# Editing a minibinder against an HTH cro/C1-type domain-containing protein

The starting design is an 86-residue minibinder that lays three strands against an arginine-rich, mostly helical patch of its target, an HTH cro/C1-type domain-containing protein.

Starting design: PPPSSPPYIEVDITSEGGVVDLVVIPSRGVPPELILEYMVVYTEILRRLGARVLADPPYPGEESEEERDELEKIFEEYKKIIKALQ

Target: MMVLLRHLLGDVLRRLRQRQGRTLREVSADARVSLGYLSEVERGQKEASSELLSSICGALGVPLSQVLREVSDQLALAELQEAALLEDAVSGDPDPARDLGITRVPDRVPQVADMAGV

Here is the predicted structure of the unmutated complex.
Amino acid sequence: MMVLLRHLLGDVLRRLRQRQGRTLREVSADARVSLGYLSEVERGQKEASSELLSSICGALGVPLSQVLREVSDQLALAELQEAALLEDAVSGDPDPARDLGITRVPDRVPQVADMAGV
Amino acid sequence: PPPSSPPYIEVDITSEGGVVDLVVIPSRGVPPELILEYMVVYTEILRRLGARVLADPPYPGEESEEERDELEKIFEEYKKIIKALQ
């Protein structure tokens, strides 16, 4: 897989926390994980077990199914973009309207301000 | 000049609905005053752009109790500076 699933999952969790206006400290305390652990999960640097994911979702007050659906939507969008690039190369055009209802982009492109070094 | 590579500070910023999450992750060996400077400068820039900034203590990942205590002191000083700039 070109896109690491843990990065998509972490990004969804982070954005859900931001929508609630809550800090890493607040959510990690509720989930009974260290702040550093939650930060690494959100940034895709650690994989959370099913148990820890449940705890984090419980702390966020959202069902795990909602998180997984958002991850699935982001993954499907990435797969659709890859398929569209291949279709341009082959000059075939599938029915583009078939999947519009699946694409859920809650916000625009995530802000990437991770500048390597200073 | 900064320390020779590999010391670095990662600044991870994401925006959602006018709320900006600022996460500062220093590598080991970064001087405390530089960590503090990054946190303050980025917060002030974001506030001037109209963002509500969510900030947490800086976290390098796996740190000792002493390192964690030092990072918490940096965060307390950061909060004092930001409040004074209000």
């Amino acid at each position: 897989m070109m896109v690491l699933l843990r990065h998509l999952l972490g990004d969804v969790l982070r954005r859900l926390r931001q929508r609630q206006g809550r800090t890493l400290r607040e959510v990690s305390a509720d989930a009974r994980v260290s702040l550093g652990y939650l930060s690494e999960v959100e940034r895709g640097q650690k994989e959370a077990s099913s148990e820890l994911l449940s705890s984090i979702c419980g702390a966020l007050g959202v069902p795990l199914s909602q998180v997984l659906r958002e991850v699935s939507d982001q993954l499907a969008l990435a797969e659709l973009q890859e398929a569209a690039l291949l279709e341009d190369a082959v000059s075939g055009d599938p029915d583009p309207a078939r999947d519009l209802g699946i694409t859920r982009v809650p916000d625009r492109v995530p802000q990437v301000a991770d500048m390597a070094g200073v | 000049p900064p320390p020779s590579s590999p010391p670095y500070i990662e600044v991870d910023i994401t925006s959602e609905g006018g709320v900006v999450d600022l996460v500062v992750i220093p590598s080991r060996g970064v001087p405390p005053e530089l960590i503090l400077e990054y946190m303050v400068v980025y917060t002030e820039i974001l506030r001037r752009l109209g963002a509500r900034v969510l900030a947490d203590p800086p976290y390098p990942g796996e740190e000792s109790e002493e390192e964690r205590d030092e990072l918490e002191k940096i965060f307390e000083e950061y909060k004092k500076i930001i409040k004074a700039l209000q």

On strands 1 and 2, binder D12, E16 and D21 form salt bridges with target arginines, while binder T14 and V19 hydrogen-bond to target Q18. On strand 3, binder D56 hydrogen-bonds to the backbone of target L24 and R25.

All structures and outcomes here come from computation, not from experiment. Each trial edits the current lead, at first the starting design, and is compared with it.

## The strands and their neighbors

Trial 1. What does E16D+V19I do on strands 1 and 2?

Prediction: The variant is predicted to bind far worse. Binder E16 pairs with target R19, and binder V19 makes a backbone hydrogen bond to target Q18. Both edits are conservative, but the variant cannot be placed reliably, so its contacts offer no explanation.

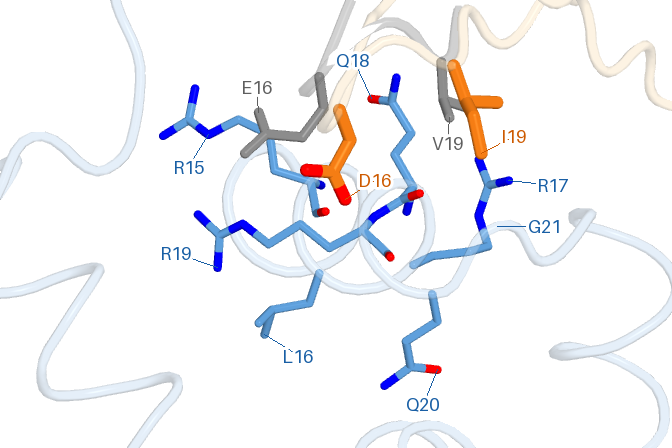
E16D+V19I overlaid on the lead's pose near target R15, Q18 and R19, with old side chains gray, new ones orange and target residues blue. Each close-up shows one of several predicted models, with close polar atoms joined by dashes; a bond that most other predictions lack is treated as absent in the text.

Trial 2. How does D21E+I25E+Y42R+F75H fare, spanning strand 2 and both helices?

Prediction: It comes out far behind in the prediction, with no dependable pose. Binder D21 bridges target R14 and R17, and binder I25 rests against target R43. Lengthening the first or charging the second may spoil the fit, though the four edits cannot be separated.

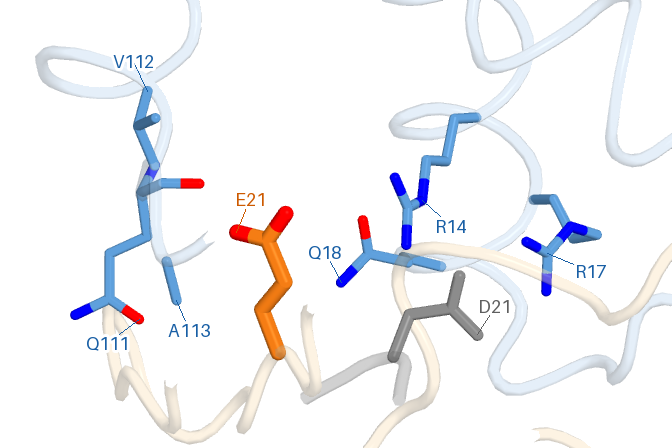
D21E overlaid near target R14, R17 and Q18.

Trial 3. What follows from I25A+E62M, in strand 2 and a loop?

Prediction: The pair is predicted to destabilize the complex greatly. Alanine offers target R43 less surface, and methionine cannot keep the salt bridge from binder E62 to target K46. Either loss could matter, but the new arrangement is uncertain.

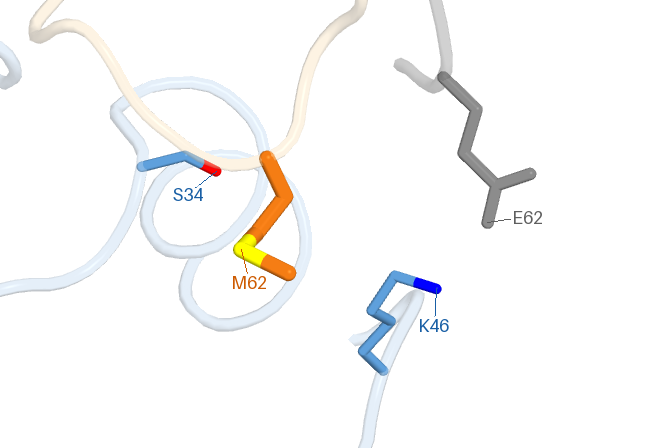
E62M overlaid near target S34 and K46.

Trial 4. What about I35V+A55V, in helix 1 and strand 3?

Prediction: Predicted binding is much worse, and no clear pose emerges. Binder I35 has no steady target contact and binder A55 only grazes target T23, so the contacts do not explain the drop.

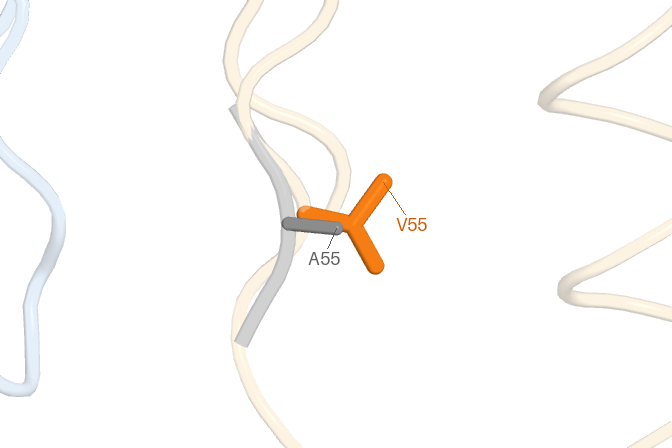
A55V in overlay, with no target residue close enough to draw.

Trial 5. How does the complex respond to D12G+I25L+D56E+Y59R, across the strands and a loop?

Prediction: It is predicted to be strongly destabilized. Glycine removes the charge that binder D12 offers target R14, and a longer acid at binder 56 may miss the target backbone. Binder I25 and Y59, which lie against target R43 and L35, also change. Without a reliable pose, no single cause stands out.

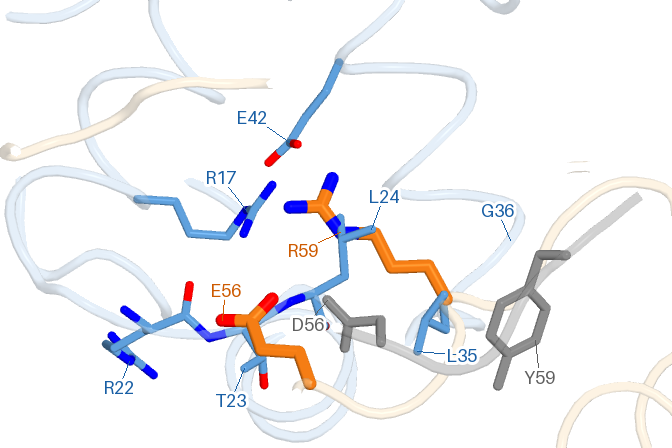
D56E+Y59R overlaid near target T23, L24 and L35.

Trial 6. What does R68E do in helix 2?

Prediction: The variant is predicted to bind worse, and its placement is uncertain. An extra acid might seem to suit a basic patch, but binder R68 has no lasting target contact, and the reason for the loss is unclear.

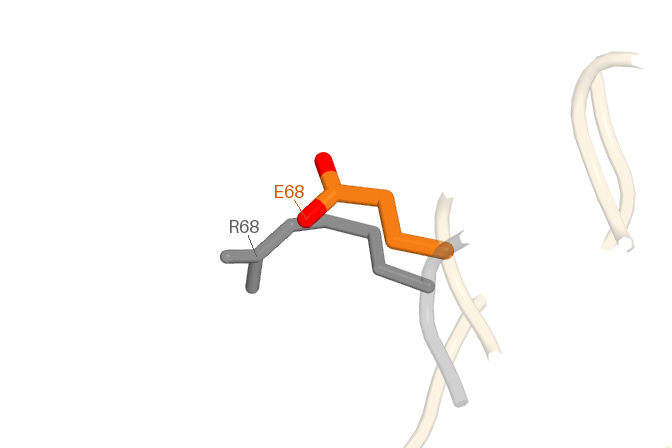
R68E, with no target residue close enough to draw.

Trial 7. Where does E16K+V19L+D21Y+R52S, on all three strands, leave the design?

Prediction: The design falls far behind in the prediction and finds no settled pose. The acids facing target R14, R17 and R19 from binder 16 and 21 give way to a base and an aromatic ring. Lost charge pairing is a plausible cause, though the other edits may contribute.

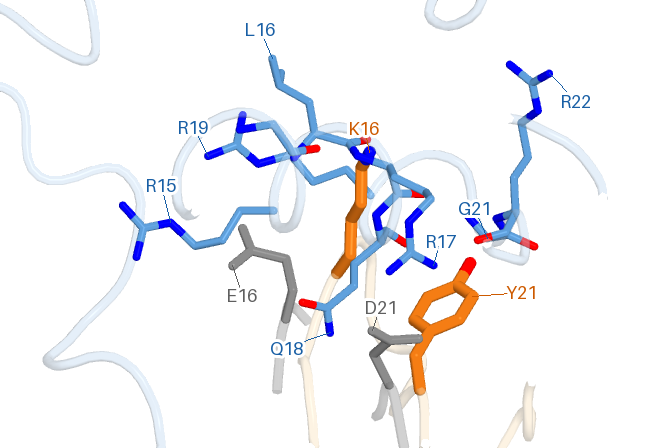
E16K+D21Y overlaid near target R15, R17, Q18 and R19.

Trial 8. What is the effect of T14N+Y38V+A55T+D56F, in the strands and helix 1?

Prediction: These edits are predicted to destabilize the complex severely. Phenylalanine's side chain cannot accept hydrogen bonds as binder D56 does, and T14N alters a partner of target R14 and Q18. The pose is too doubtful to confirm either explanation.

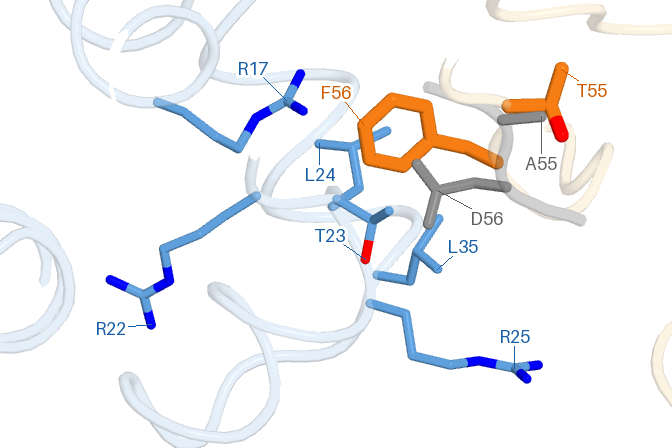
D56F+A55T overlaid near target T23, L24 and R25.

Trial 9. How does S15V+E16Y+V20P+Y59Q fare, in strands 1 and 2 and a loop?

Prediction: It is predicted to bind much worse, with no trustworthy placement. E16Y removes the charge paired with target R19, and Y59Q removes a ring from beside target L35. Proline, which lacks a backbone NH, may also disrupt strand 2.

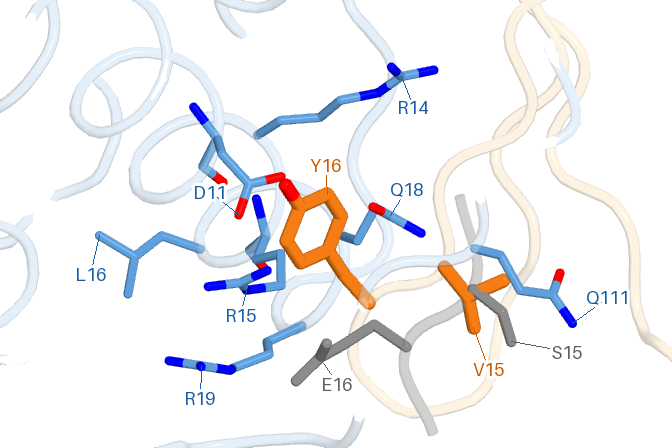
E16Y+S15V overlaid near target R15, Q18 and R19.

## The helices and the interface rim

Trial 10. What does E44L do in helix 1?

Prediction: It is predicted to stabilize the complex, and the variant becomes the current lead. Neither side chain at binder 44 holds a steady target contact, yet the pose shifts. The benefit is presumably indirect, perhaps through leucine's effect on the binder's own packing.

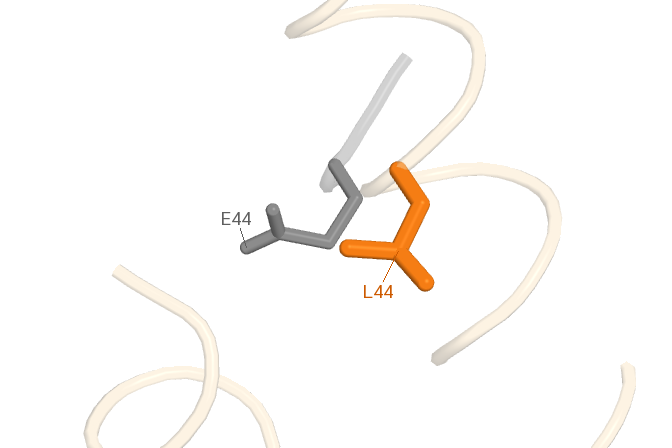
E44L, with no target residue close enough to draw.

Trial 11. What follows from E16D+P58V, on strands 1 and 3?

Prediction: The pair comes out far ahead in the prediction and is carried forward. Binder D16 keeps the salt bridge to target R19 but loses glutamate's packing, while binder V58 brushes target L24, L35, G36 and S39, where proline had no steady partner.

The pose shifts again. Binder V23 meets target L24, binder G61 gains a backbone hydrogen bond to target E40, and binder E62 settles against target S34. In exchange, binder D12 loses its backbone hydrogen bond, and binder D56 and P57 lose some packing. Replacing proline may free the following loop to reach the target, but neither edit is tested alone. E16D also appears in the unfavorable trial 1, so context seems to matter.

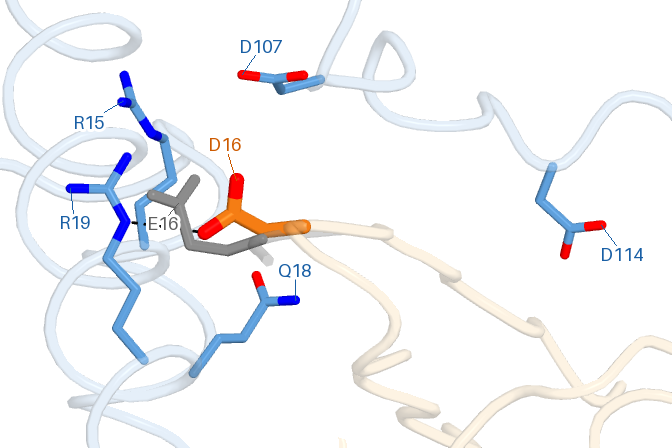
E16D with target R15, Q18 and R19.

Trial 12. What about V19I+R68E+E70L+K79E, in strand 2 and helix 2?

Prediction: This variant is predicted to bind better and becomes the current lead. Binder I19 keeps valine's backbone hydrogen bond to target Q18 and adds packing against it, while binder E63 loses contact with target S34. The helix positions have no steady target contacts, though their more negative net charge may suit the basic patch. No edit earns the credit alone, and both V19I and R68E appear in earlier losses.

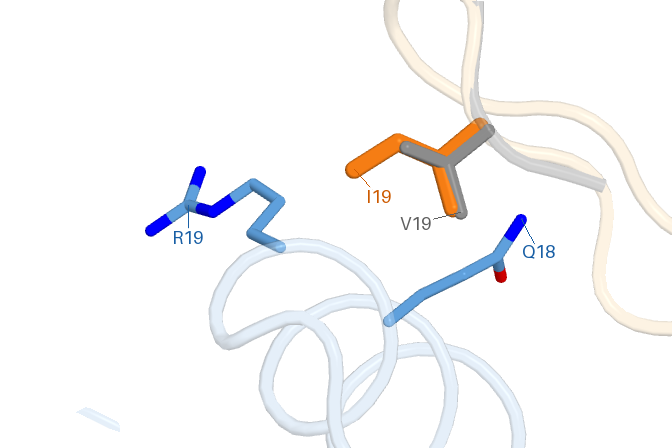
V19I with target Q18 and R19.

Trial 13. How does the complex respond to L71A+E72R in helix 2?

Prediction: It is predicted to be destabilized, so the current lead stays. Both positions still skim target R25, but binder 71 no longer reaches target L35. Binder E62 and E63 lose their packing on target Y37 and L35, although binder L54 gains target R22. A smaller side chain, or a positive charge near an arginine, may unsettle the loop.

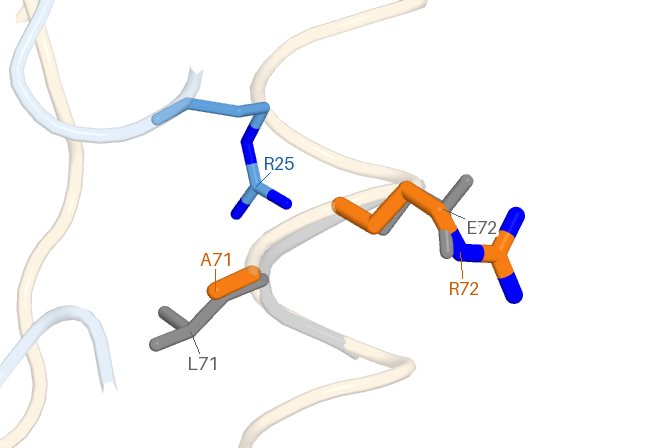
L71A+E72R near target R25, with the old binder laid onto the new pose.

## The strands around target Q18 and L24

Trial 14. What does S15Q+I25T do on strands 1 and 2?

Prediction: It comes out behind in the prediction. Binder Q15 only grazes target Q18, as serine does, and target D107. The smaller, polar T25 loses most of isoleucine's contact with target R43. Binder E10 gains a salt bridge to that arginine, apparently too little compensation, since binder T14 also loses a hydrogen bond to target Q18 and binder E62 leaves target Y37.

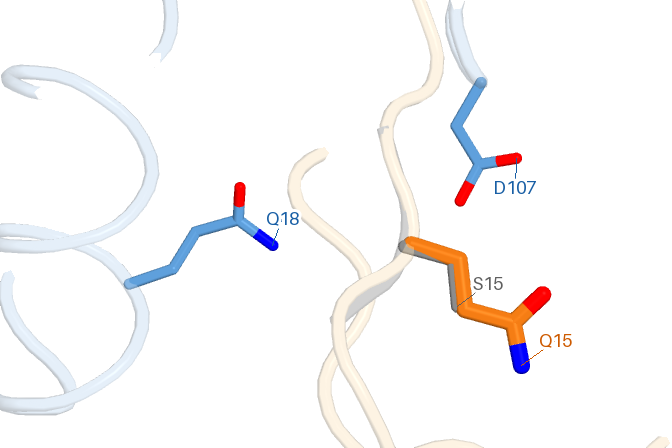
S15Q near target Q18 and D107, with the old binder laid onto the new pose.

Trial 15. What is the effect of S15Y+D56Q, on strands 1 and 3?

Prediction: The variant is predicted to bind worse. Binder 15 remains marginal. Binder Q56 lies against target L24 and L35 but lacks aspartate's hydrogen bonds to the backbone of target L24 and R25. A short carboxylate suits the exposed NH groups at the start of a helix, so this is the likelier cost. Target R25 also trades packing with binder F75 for a salt bridge with binder E68.

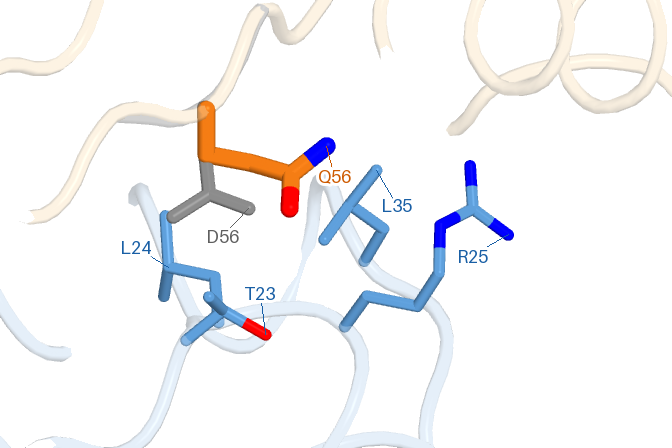
D56Q near target T23, L24, R25 and L35, with the old binder laid onto the new pose.

Trial 16. Where does I13M+D21E, on strands 1 and 2, leave the design?

Prediction: It ends far behind in the prediction. Binder M13 adds only a glancing contact with target R108. Binder E21 keeps the salt bridge to target R17 and hydrogen-bonds to target Q18, but loses target R14. Binder T14 and I19 both lose their backbone hydrogen bonds to target Q18, suggesting that the longer acid disturbs the surrounding network.

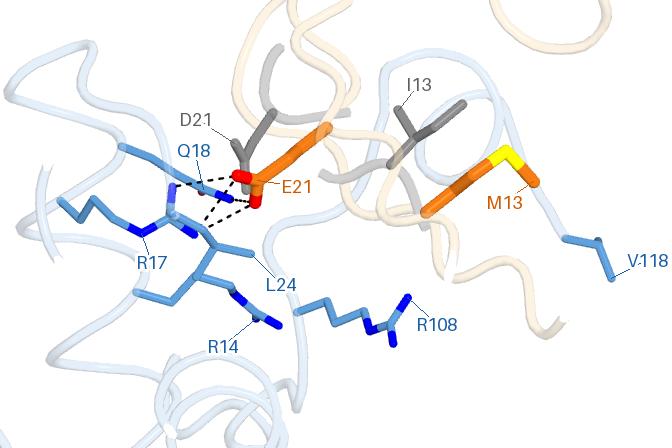
D21E+I13M with target R14, R17, Q18 and R108.

Trial 17. How does L54V+L71F fare, in strand 3 and helix 2?

Prediction: The pair is predicted to destabilize the complex greatly. Binder L54 covers target Q18 and G21, whereas valine contacts target G21 and T23. Binder F71 keeps leucine's faint contacts. Lost support for target Q18 may matter, but the contact changes are small for such a drop.

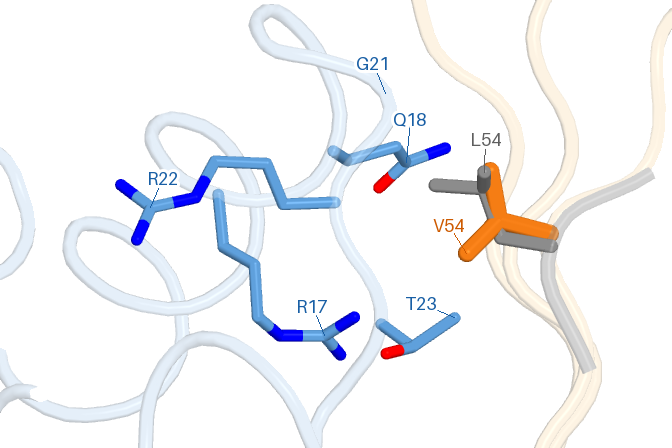
L54V with target Q18, G21 and T23.

Trial 18. What follows from I19L+L71M, in strand 2 and helix 2?

Prediction: Predicted binding is far worse. Binder L19 keeps both kinds of contact with target Q18, while binder M71 slips away from target L35. Elsewhere, binder T14 loses a hydrogen bond to target Q18, binder E62 leaves target Y37, and binder E63 loses its bond to the target L35 backbone. Small changes of shape seem to spread, though either edit could be responsible.

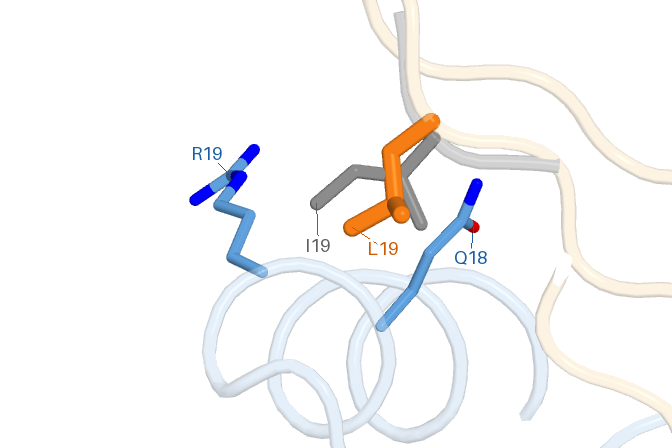
I19L with target Q18 and R19.

Trial 19. What about D21E+F75L, in strand 2 and helix 2?

Prediction: It is predicted to bind much worse, and the current lead stays. Binder L75 still rests on target R25, and the shifted pose gives binder E10, L54 and D56 new contacts. As in trial 16, however, binder E21 loses target R14, and binder T14 and I19 lose their backbone bonds to target Q18. The repetition points to D21E without isolating it.

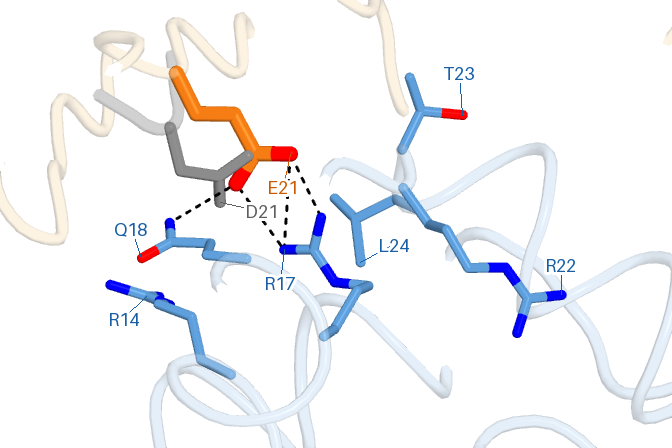
D21E with target R14, R17 and Q18.

## The whole interface

The best design comes from trial 12. It carries E16D+V19I+E44L+P58V+R68E+E70L+K79E, has a confidently modelled interface, and is predicted to bind far better than the start.

Final design: PPPSSPPYIEVDITSDGGIVDLVVIPSRGVPPELILEYMVVYTLILRRLGARVLADPVYPGEESEEEEDLLEKIFEEYEKIIKALQ

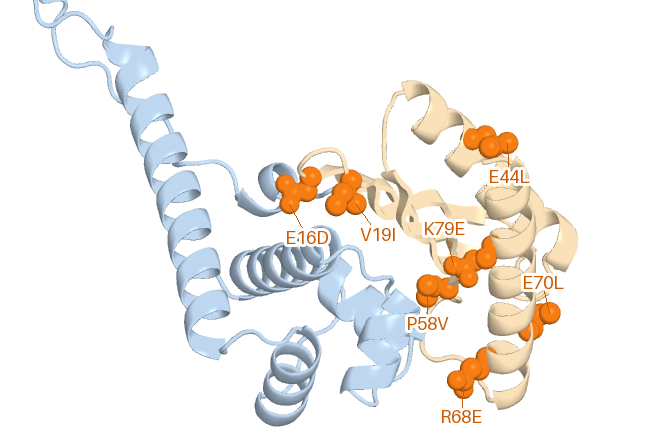
The final complex, with the target pale blue, the binder pale orange and side chains that differ from the start as orange spheres.

The predictions favor short acids in precise places: binder D12 and D21 against target R14, with D21 also reaching target R17, and binder D56 against the backbone of target L24 and R25. They also favor enclosing target Q18 with a hydrogen-bonding threonine at binder 14 and the aliphatic binder residues I19 and L54.

Around this center, the favored design sets nonpolar binder V23, I25, V58 and F75 against target L24, R43, L35 and R25, respectively. Its loop from G61 to E63 engages the target between S34 and E40. Positions outside the interface can help too, as E44L shows.

The predictions disfavor variants that lengthen or replace the aspartates at binder 21 and 56, replace binder I25 or L71, or shorten binder L54. These warnings all come from combined edits, so they are tendencies. Together they suggest that matching the target's charge is not enough, and that side chains must also have the length and shape to preserve its hydrogen bonds with the binder.